Researcher: The target is a putative zinc finger/helix-turn-helix protein of the YgiT family, from Pseudomonadota, possibly just one domain of it.

Target sequence: MSEPRYCLQCDDGTVLVYETKDISGLIDGASYEVPAVAGWHCPVCGEVEFDAATDSAERHSAALAAARKSAITRRSAELRAIRKRLGLNQAEAGRLFGGGVSAFSEYECGKTQPHKSTLLLLRLLNKHPELLNEVRRET

The starting design is a 79-residue minibinder: SLEQAERYAKLAKRMIKLLKAMIKAIGEKNRPAFEFQLERLQDARKAFEELGPDDGEAVEKFLTTKAMVSVLIDEYRKQ

The two are predicted to dock like this:
């Protein structure tokens, strides 16, 4: 009936299969799931080309955005908790960990995101708060 | 890094321009122009994925654009 559709991600002649199934992904470390995605799915790599007659693409984009927002909210709360446990106000944290006096205000409301190295250092200090003195000495 | 963020933004802008050209080709029922732009879009998509962005905003923008292109392609194929 219709011509076969090929997976552009695999780019090796793999044929997409039309079906309706749940798909999942990751963004900013947060997982998301989109139920009942109708489209042409790659059986090898999981890529999907959405059926335009359905709202599958819209639902996928909405789930992606919600997962990213949730990840940002969780990270913001984590950073605030770590800063408070270390006994630092936002300005002190900005001076010690970089980004300036407004950086942690922005991180904690989700306006900007810290560099991965900053996040990892804060997580390390959360586990070993006695190491904060070493950070103070180096700054 | 700032350089990585700038490369992601450039790739995103390129994909948006390609999407607009594909929409125009669909409206004109110009299959050769559509196929040409689709090939360019796939090259840009591969380059974006190879960068492995750690910027969630850029990743969300890319994936949302890819989803919209997927719908347009299906609409074109069903004509």
């Amino acid at each position: 009936m219709s011509e076969p559709r090929y997976c552009l991600q695999c780019d090796d002649g793999t044929v997409l299969v039309y079906e309706t199934k749940d798909i999942s992904g990751l963004i900013d470390g947060a997982s998301y799931e989109v139920p009942a995605v109708a489209g042409w799915h790659c059986p090898v790599c999981g890529e999907v080309e959405f059926d335009a007659a359905t709202d599958s693409a819209e639902r996928h984009s909405a789930a992606l955005a919600a997962a990213r927002k949730s990840a940002i909210t969780r990270r913001s709360a984590e950073l605030r908790a770590i800063r408070k446990r270390l006994g630092l106000n936002q300005a002190e944290a900005g001076r010690l960990f970089g980004g300036g006096v407004s950086a942690f205000s922005e991180y904690e409301c989700g306006k900007t995101q810290p560099h991965k190295s900053t996040l990892l250092l804060l997580r390390l200090l959360n586990k070993h708060p006695e190491l904060l003195n070493e950070v103070r000495r180096e700054t | 890094s700032l350089e990585q963020a700038e490369r992601y933004a450039k790739l995103a802008k390129r994909m948006i321009k390609l999407l607009k050209a594909m929409i125009k080709a669909i409206g004109e029922k110009n299959r050769p122009a559509f196929e040409f732009q689709l090939e360019r879009l796939q090259d840009a998509r591969k380059a974006f994925e190879e960068l492995g962005p750690d910027d969630g905003e850029a990743v969300e923008k890319f994936l949302t654009t890819k989803a919209m292109v997927s719908v347009l392609i299906d609409e074109y194929r069903k004509q």

How does it sit?

Modeller: All structures and binding effects here are computed, and none is measured. The binder's third helix lies along the target. At one end, its V59, E60 and L63 meet the target's I27, L64, A65 and R68. In the middle, its K66 pairs with the target's E47, and its A67 and S70 meet F50. At the far end, its V71, D74, E75, R77 and K78 reach the target's R5, W40, D51 and A52. The second helix adds contacts with the target's L8, Q9 and D11.

Researcher: Take K20E, in the binder's first helix, where the lysine has no lasting contact with the target. Is this variant worse at binding than the start?

Modeller: No, they're predicted to be comparable. The glutamate also stays clear of the target, which probably explains why reversing the charge matters so little. The starting design remains the current lead.

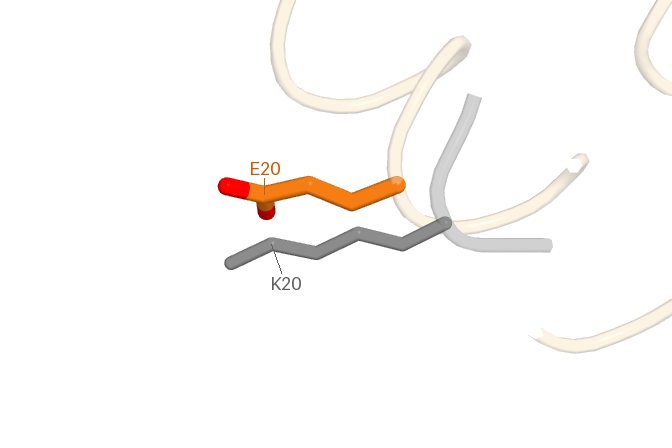
K20E has no target residue near enough to draw; close-ups show the old side chain in gray, the new one in orange and target residues in blue. Each close-up shows one of several predicted models, with close polar atoms joined by dashes; the text counts only contacts that most of the models share.

Researcher: The binder's D74, in the third helix, forms a salt bridge with the target's R5, rests against W40 and A52, hydrogen-bonds to the A52 backbone and lies near the like-charged D51. Which binds more strongly, D74E or the current lead?

Modeller: The current lead, by a wide predicted margin. The variant has no reliable placement on the target. Glutamate keeps the charge but is one carbon longer, so I infer that these contacts need aspartate's shorter reach.

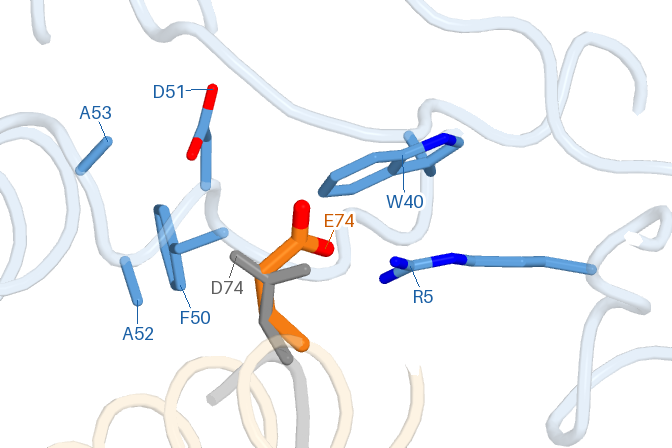
D74E, laid onto the earlier design's pose, with the target's R5, W40, F50, D51, A52 and A53.

Researcher: E57Q and S70R come together in the third helix. E57 leans on the target's R68, and S70 hydrogen-bonds to the backbone of its F50. Is this a stronger binder or a weaker one?

Modeller: Neither; the prediction is about equivalent, and the current lead stays. The binder sits differently, though, with neither new residue in steady contact. An unchanged outcome therefore doesn't show that these changes suit the original arrangement.

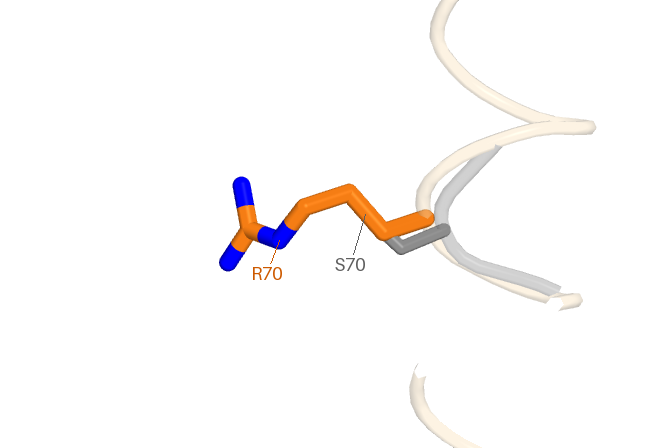
S70R, with the old binder laid onto the new pose and no target residue near enough to draw.

Researcher: A44 is in the binder's second helix and makes no regular target contact. Is A44I worth synthesizing for tighter binding?

Modeller: Likely yes. It is predicted to bind better and becomes the current lead. The isoleucine doesn't engage the target either. Elsewhere, the binder's R77 gains a salt bridge with the target's E49, the binder's E49 no longer sits near the like-charged target E47, and its R45 stops packing on Q9. The larger side chain may adjust how the helices sit, but its own contacts don't explain the gain.

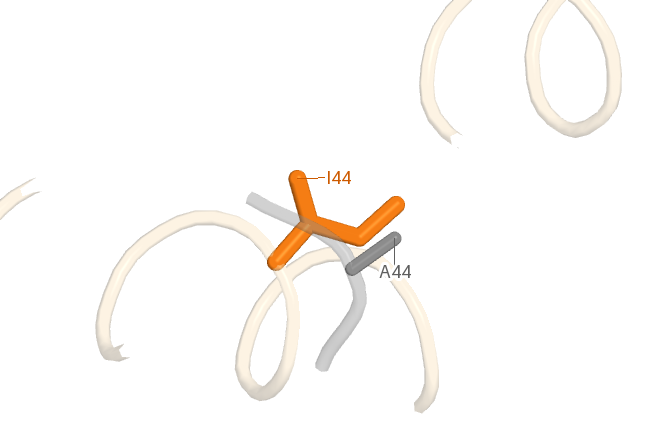
A44I, with no target residue near enough to draw.

Researcher: T64, in the binder's third helix, only grazes the target's S61 and L64. Does T64D retain, exceed or fall short of the current lead's binding?

Modeller: It falls far short in the prediction, with no dependable pose. A carboxylate beside the target's leucine would probably give up water with too little in return.

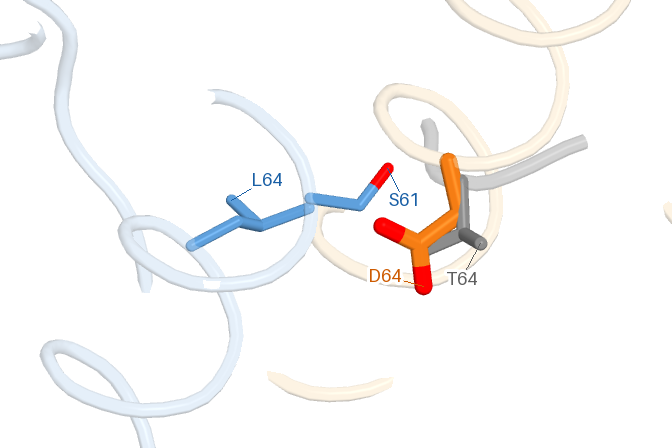
T64D, laid onto the earlier design's pose, with the target's S61 and L64.

Researcher: In the same helix, K66 forms a salt bridge with the target's E47. Does K66R improve or worsen binding?

Modeller: It is expected to worsen it, and the binder's position becomes uncertain. Arginine keeps the positive charge, but its broad, flat tip may fit less well here than lysine's small amino group.

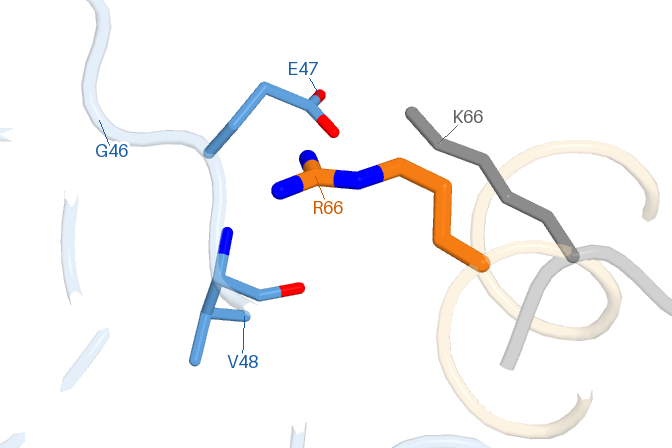
K66R, laid onto the earlier design's pose, with the target's G46, E47 and V48.

Researcher: The binder's E60, also in the third helix, lies against the target's L64, A65 and R68 and forms a salt bridge with that arginine. Is E60L worse than the current lead?

Modeller: Yes, it's predicted to be worse. The binder shifts to another pose, where the leucine has no steady partner. Glutamate probably does two jobs here, packing with its carbon chain and pairing with its charged tip, and leucine could manage only the first.

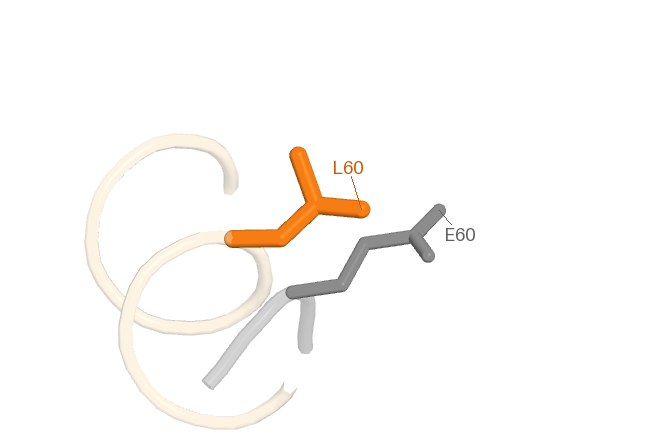
E60L, with the old binder laid onto the new pose and no target residue near enough to draw.

Researcher: E60Y replaces that same glutamate, together with R77K. The binder's R77, late in the third helix, lies against the target's like-charged R5 and pairs with its E49. How does the variant rank against the current lead?

Modeller: The current lead is predicted to bind much more strongly, and the variant finds no convincing pose. Losing the acid opposite the target's R68 fits the leucine result, but R77K could contribute too.

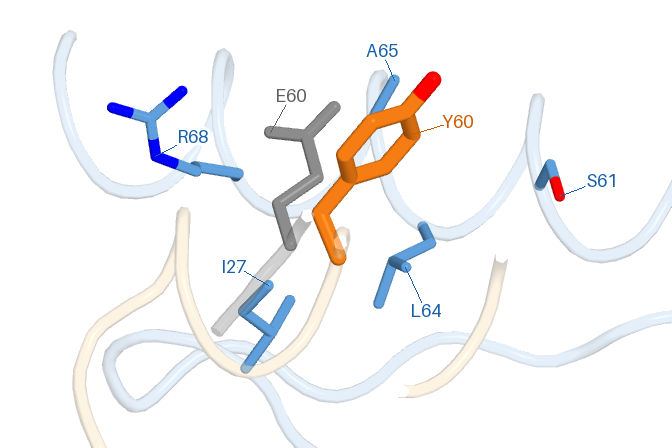
E60Y, laid onto the earlier design's pose, with the target's I27, S61, L64, A65 and R68.

Researcher: What about D55N with A67T? D55 is in the binder's loop before the third helix, without a stable target contact, while A67 in that helix rests on the target's F50. Stronger or weaker?

Modeller: Weaker, as modelled. The pose changes, and neither new residue holds a contact. Threonine's branched, polar side chain may crowd the phenylalanine ring, though the loop change can't be excluded as the cause.

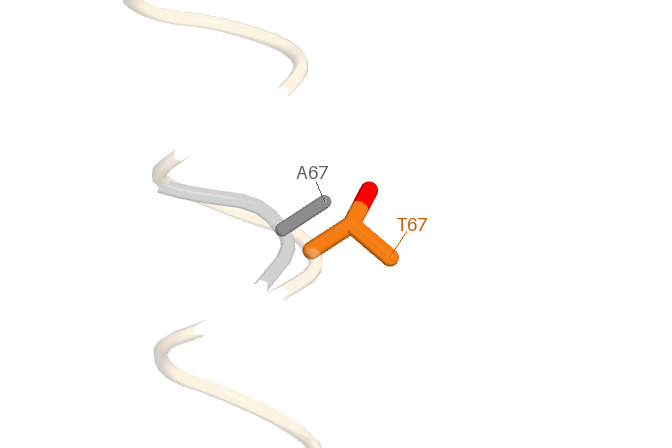
A67T, with the old binder laid onto the new pose and no target residue near enough to draw.

Researcher: In the current lead, the second helix's R45 touches the target's L8 and forms a salt bridge with its E47. Is R45A worth making for tighter binding?

Modeller: Probably not; predicted binding looks unchanged, so it isn't carried forward. The alanine makes a backbone hydrogen bond with the target's Q9, and the binder's L41 now packs on L8. These contacts may compensate, or the arginine may simply contribute little.

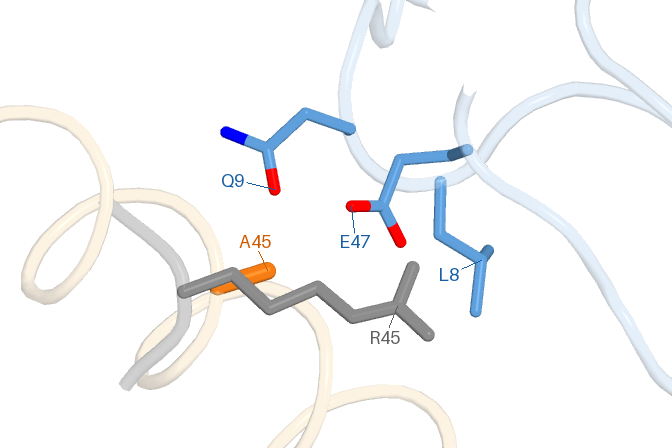
R45A, with the target's L8, Q9 and E47.

Researcher: S70G removes the third-helix hydroxyl that bonds to the target's F50 backbone. Does it retain, exceed or fall short of the current lead's binding?

Modeller: It is predicted to fall short. The binder sits differently, with the glycine out of contact. The earlier variant containing S70R also lost this bond and changed pose, yet held level. So the serine may help set the pose, while glycine's tendency to loosen helices may add a cost.

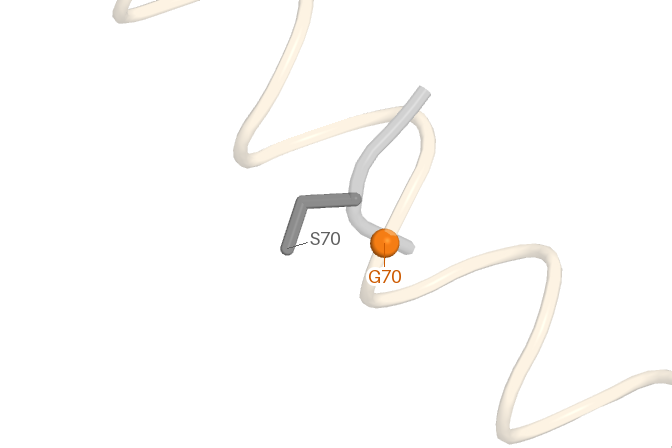
S70G, with the old binder laid onto the new pose and no target residue near enough to draw.

Researcher: Q42, in the binder's second helix, packs against the target's L8. Does Q42M improve binding or worsen it?

Modeller: It sharply worsens predicted binding, leaving no trustworthy pose. Methionine might seem a natural neighbour for leucine, so packing alone doesn't explain this. Glutamine's amide may matter for the polar groups nearby.

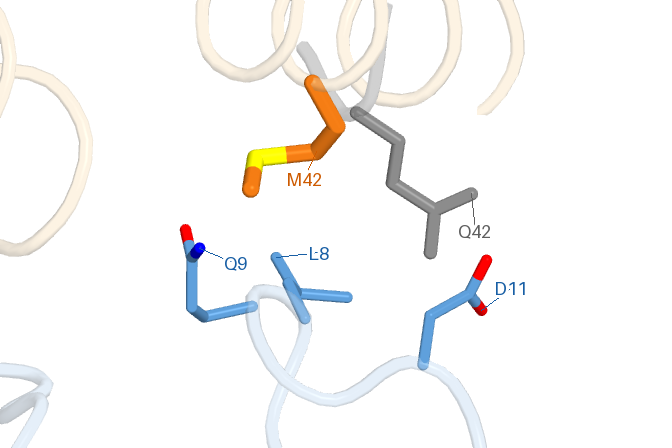
Q42M, with the target's L8, Q9 and D11.

Researcher: G56, at the start of the binder's third helix, just brushes the target's R68. Is G56P worse than the current lead?

Modeller: No, it's predicted to be better, and it becomes the current lead. The proline packs against the target's D28 and R68, although the binder's R77 loses its salt bridge with the target's E49. Proline is well suited to a helix's first turn, where it probably stiffens the backbone while adding contact surface.

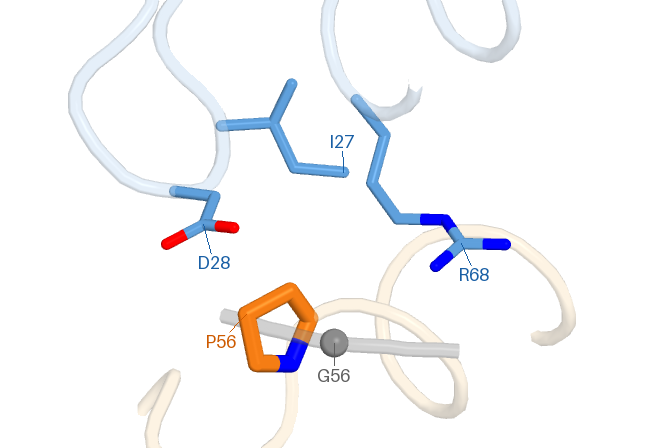
G56P, with the target's I27, D28 and R68.

Researcher: Next door, the binder's E57 rests against the target's R68. Which binds more strongly, E57R or the current lead?

Modeller: The current lead is predicted to be far stronger, and the variant can't be placed with confidence. Putting one arginine against another probably causes repulsion. A positive charge is also less favourable at the start of a helix.

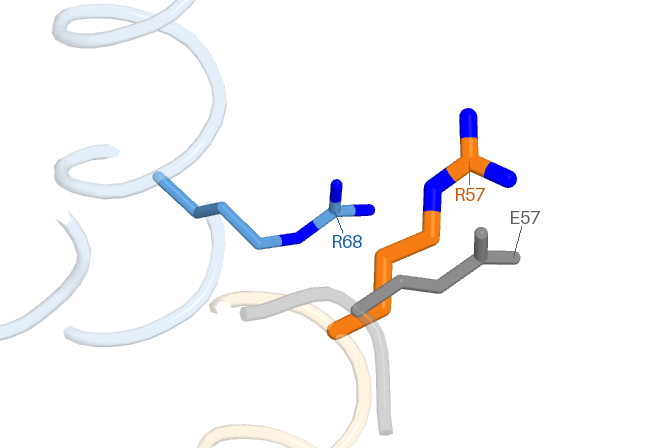
E57R, laid onto the earlier design's pose, with the target's R68.

Researcher: Toward the other end of that helix, E75 touches the target's A52. Is E75K a stronger binder or a weaker one?

Modeller: A stronger one by prediction, and it is now the current lead. The lysine still touches A52, while the binder's Q42 loses a hydrogen bond to the target's D11. No new salt bridge explains the gain, but a positive charge may suit the neighbourhood of the target's acidic D51.

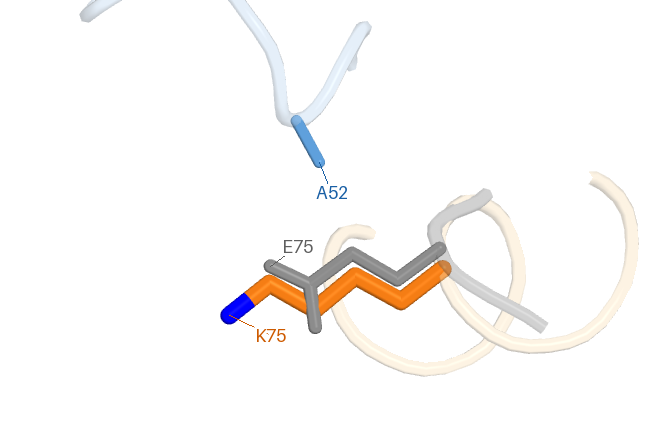
E75K, with the target's A52.

Researcher: Take T64D on this current lead, where the binder's threonine still only skims the target's S61 and L64. Is it worth synthesizing?

Modeller: No, it is again expected to bind much worse. This time the aspartate hydrogen-bonds to the target's S61. The binder's V59 gains contact with I27, and its P56 loses contact with R68. One hydrogen bond apparently can't repay the cost of a charge beside the target's L64.

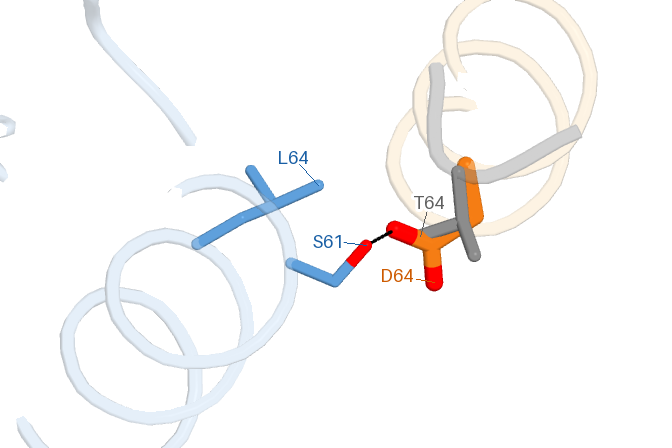
T64D, with the target's S61 and L64.

Researcher: Q42K and R45D come together in the second helix. Here Q42 packs on the target's L8 and bonds to its backbone, while R45 bonds to the backbones of L8 and Q9 and packs on Q9. Does the variant retain, exceed or fall short of the current lead's binding?

Modeller: It falls well short in the prediction. The lysine touches the target's L8 and forms a salt bridge with D11, and the binder's D54, P56 and S70 gain packing on the target's K116, I27 and F50, respectively. But the backbone bonds are gone, and the aspartate sits near the target's acidic E47. Repulsion is plausible, since alanine was tolerated at binder position 45, though replacing Q42 was costly before too.

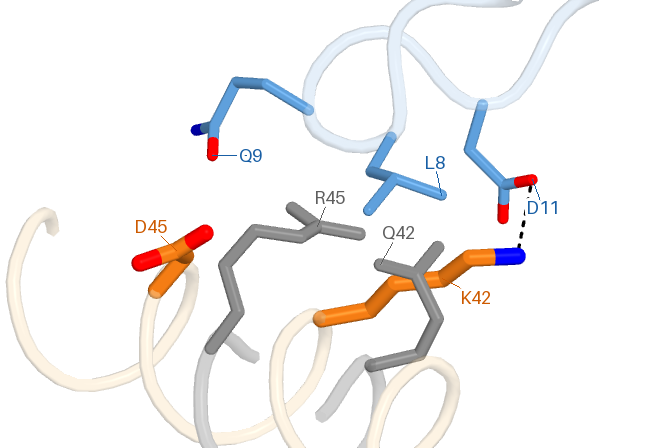
Q42K and R45D, with the target's L8, Q9 and D11.

Researcher: Consider I26V with E57D. The binder's I26 is in a loop with no persistent target contact, and its E57 lies against the target's R68. Does the pair improve or worsen binding?

Modeller: It greatly improves predicted binding and becomes the current lead. The valine stays out of contact, while the shorter aspartate forms a salt bridge with R68. The first helix also engages, with the binder's L11 packing on the target's L8 and Q9 and its R14 bonding to the L8 backbone. Meanwhile the binder's Q42 leaves L8, and its R45 loses its bond to that backbone. The salt bridge and the rearrangement may both help, but neither change can take the credit alone.

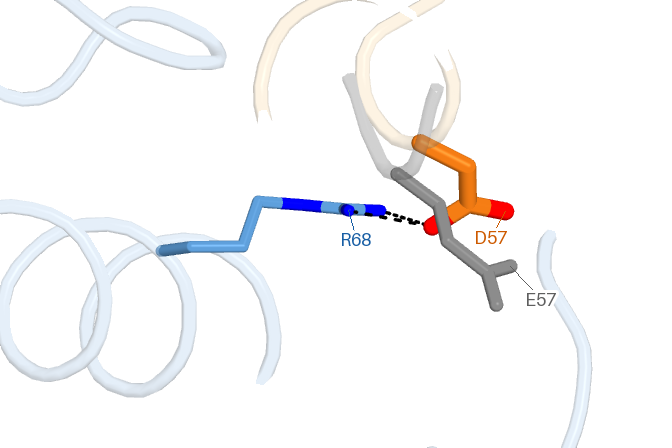
E57D, with the target's R68.

Researcher: Which design is best overall?

Modeller: That one, carrying I26V, A44I, G56P, E57D and E75K. It has a confidently modelled interface and is predicted to bind far better than the start.

Final sequence: SLEQAERYAKLAKRMIKLLKAMIKAVGEKNRPAFEFQLERLQDIRKAFEELGPDDPDAVEKFLTTKAMVSVLIDKYRKQ

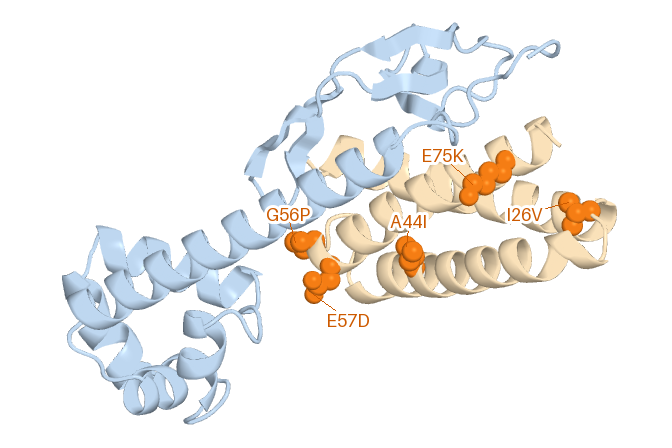
The final complex, with the target in pale blue, the binder in pale orange and side chains that differ from the start as orange spheres.

Researcher: What does this target want from a binder?

Modeller: The predictions favor a helix held at both ends. At one end, the target's R68 is met by the binder's proline 56 and acids at 57 and 60. At the other, they favor aspartate at binder position 74, against the target's R5, W40 and A52, with lysines at 75 and 78 around A52 and D51.

Between them, the best design keeps nonpolar V59 and L63 against the target's I27 and L64, lysine 66 opposite E47, and small A67 and S70 at F50. Its first helix covers the target's L8, Q9 and D11 with L11, R14 and M15, though none of those was varied.

The predictions argue against arginine at binder position 57, aspartate at 64, glycine at 70, and losing the acid at 60. Replacing Q42 also fared badly while it touched the target's L8. Even keeping the charge is no guarantee, as D74E and K66R suggest that length and shape matter too.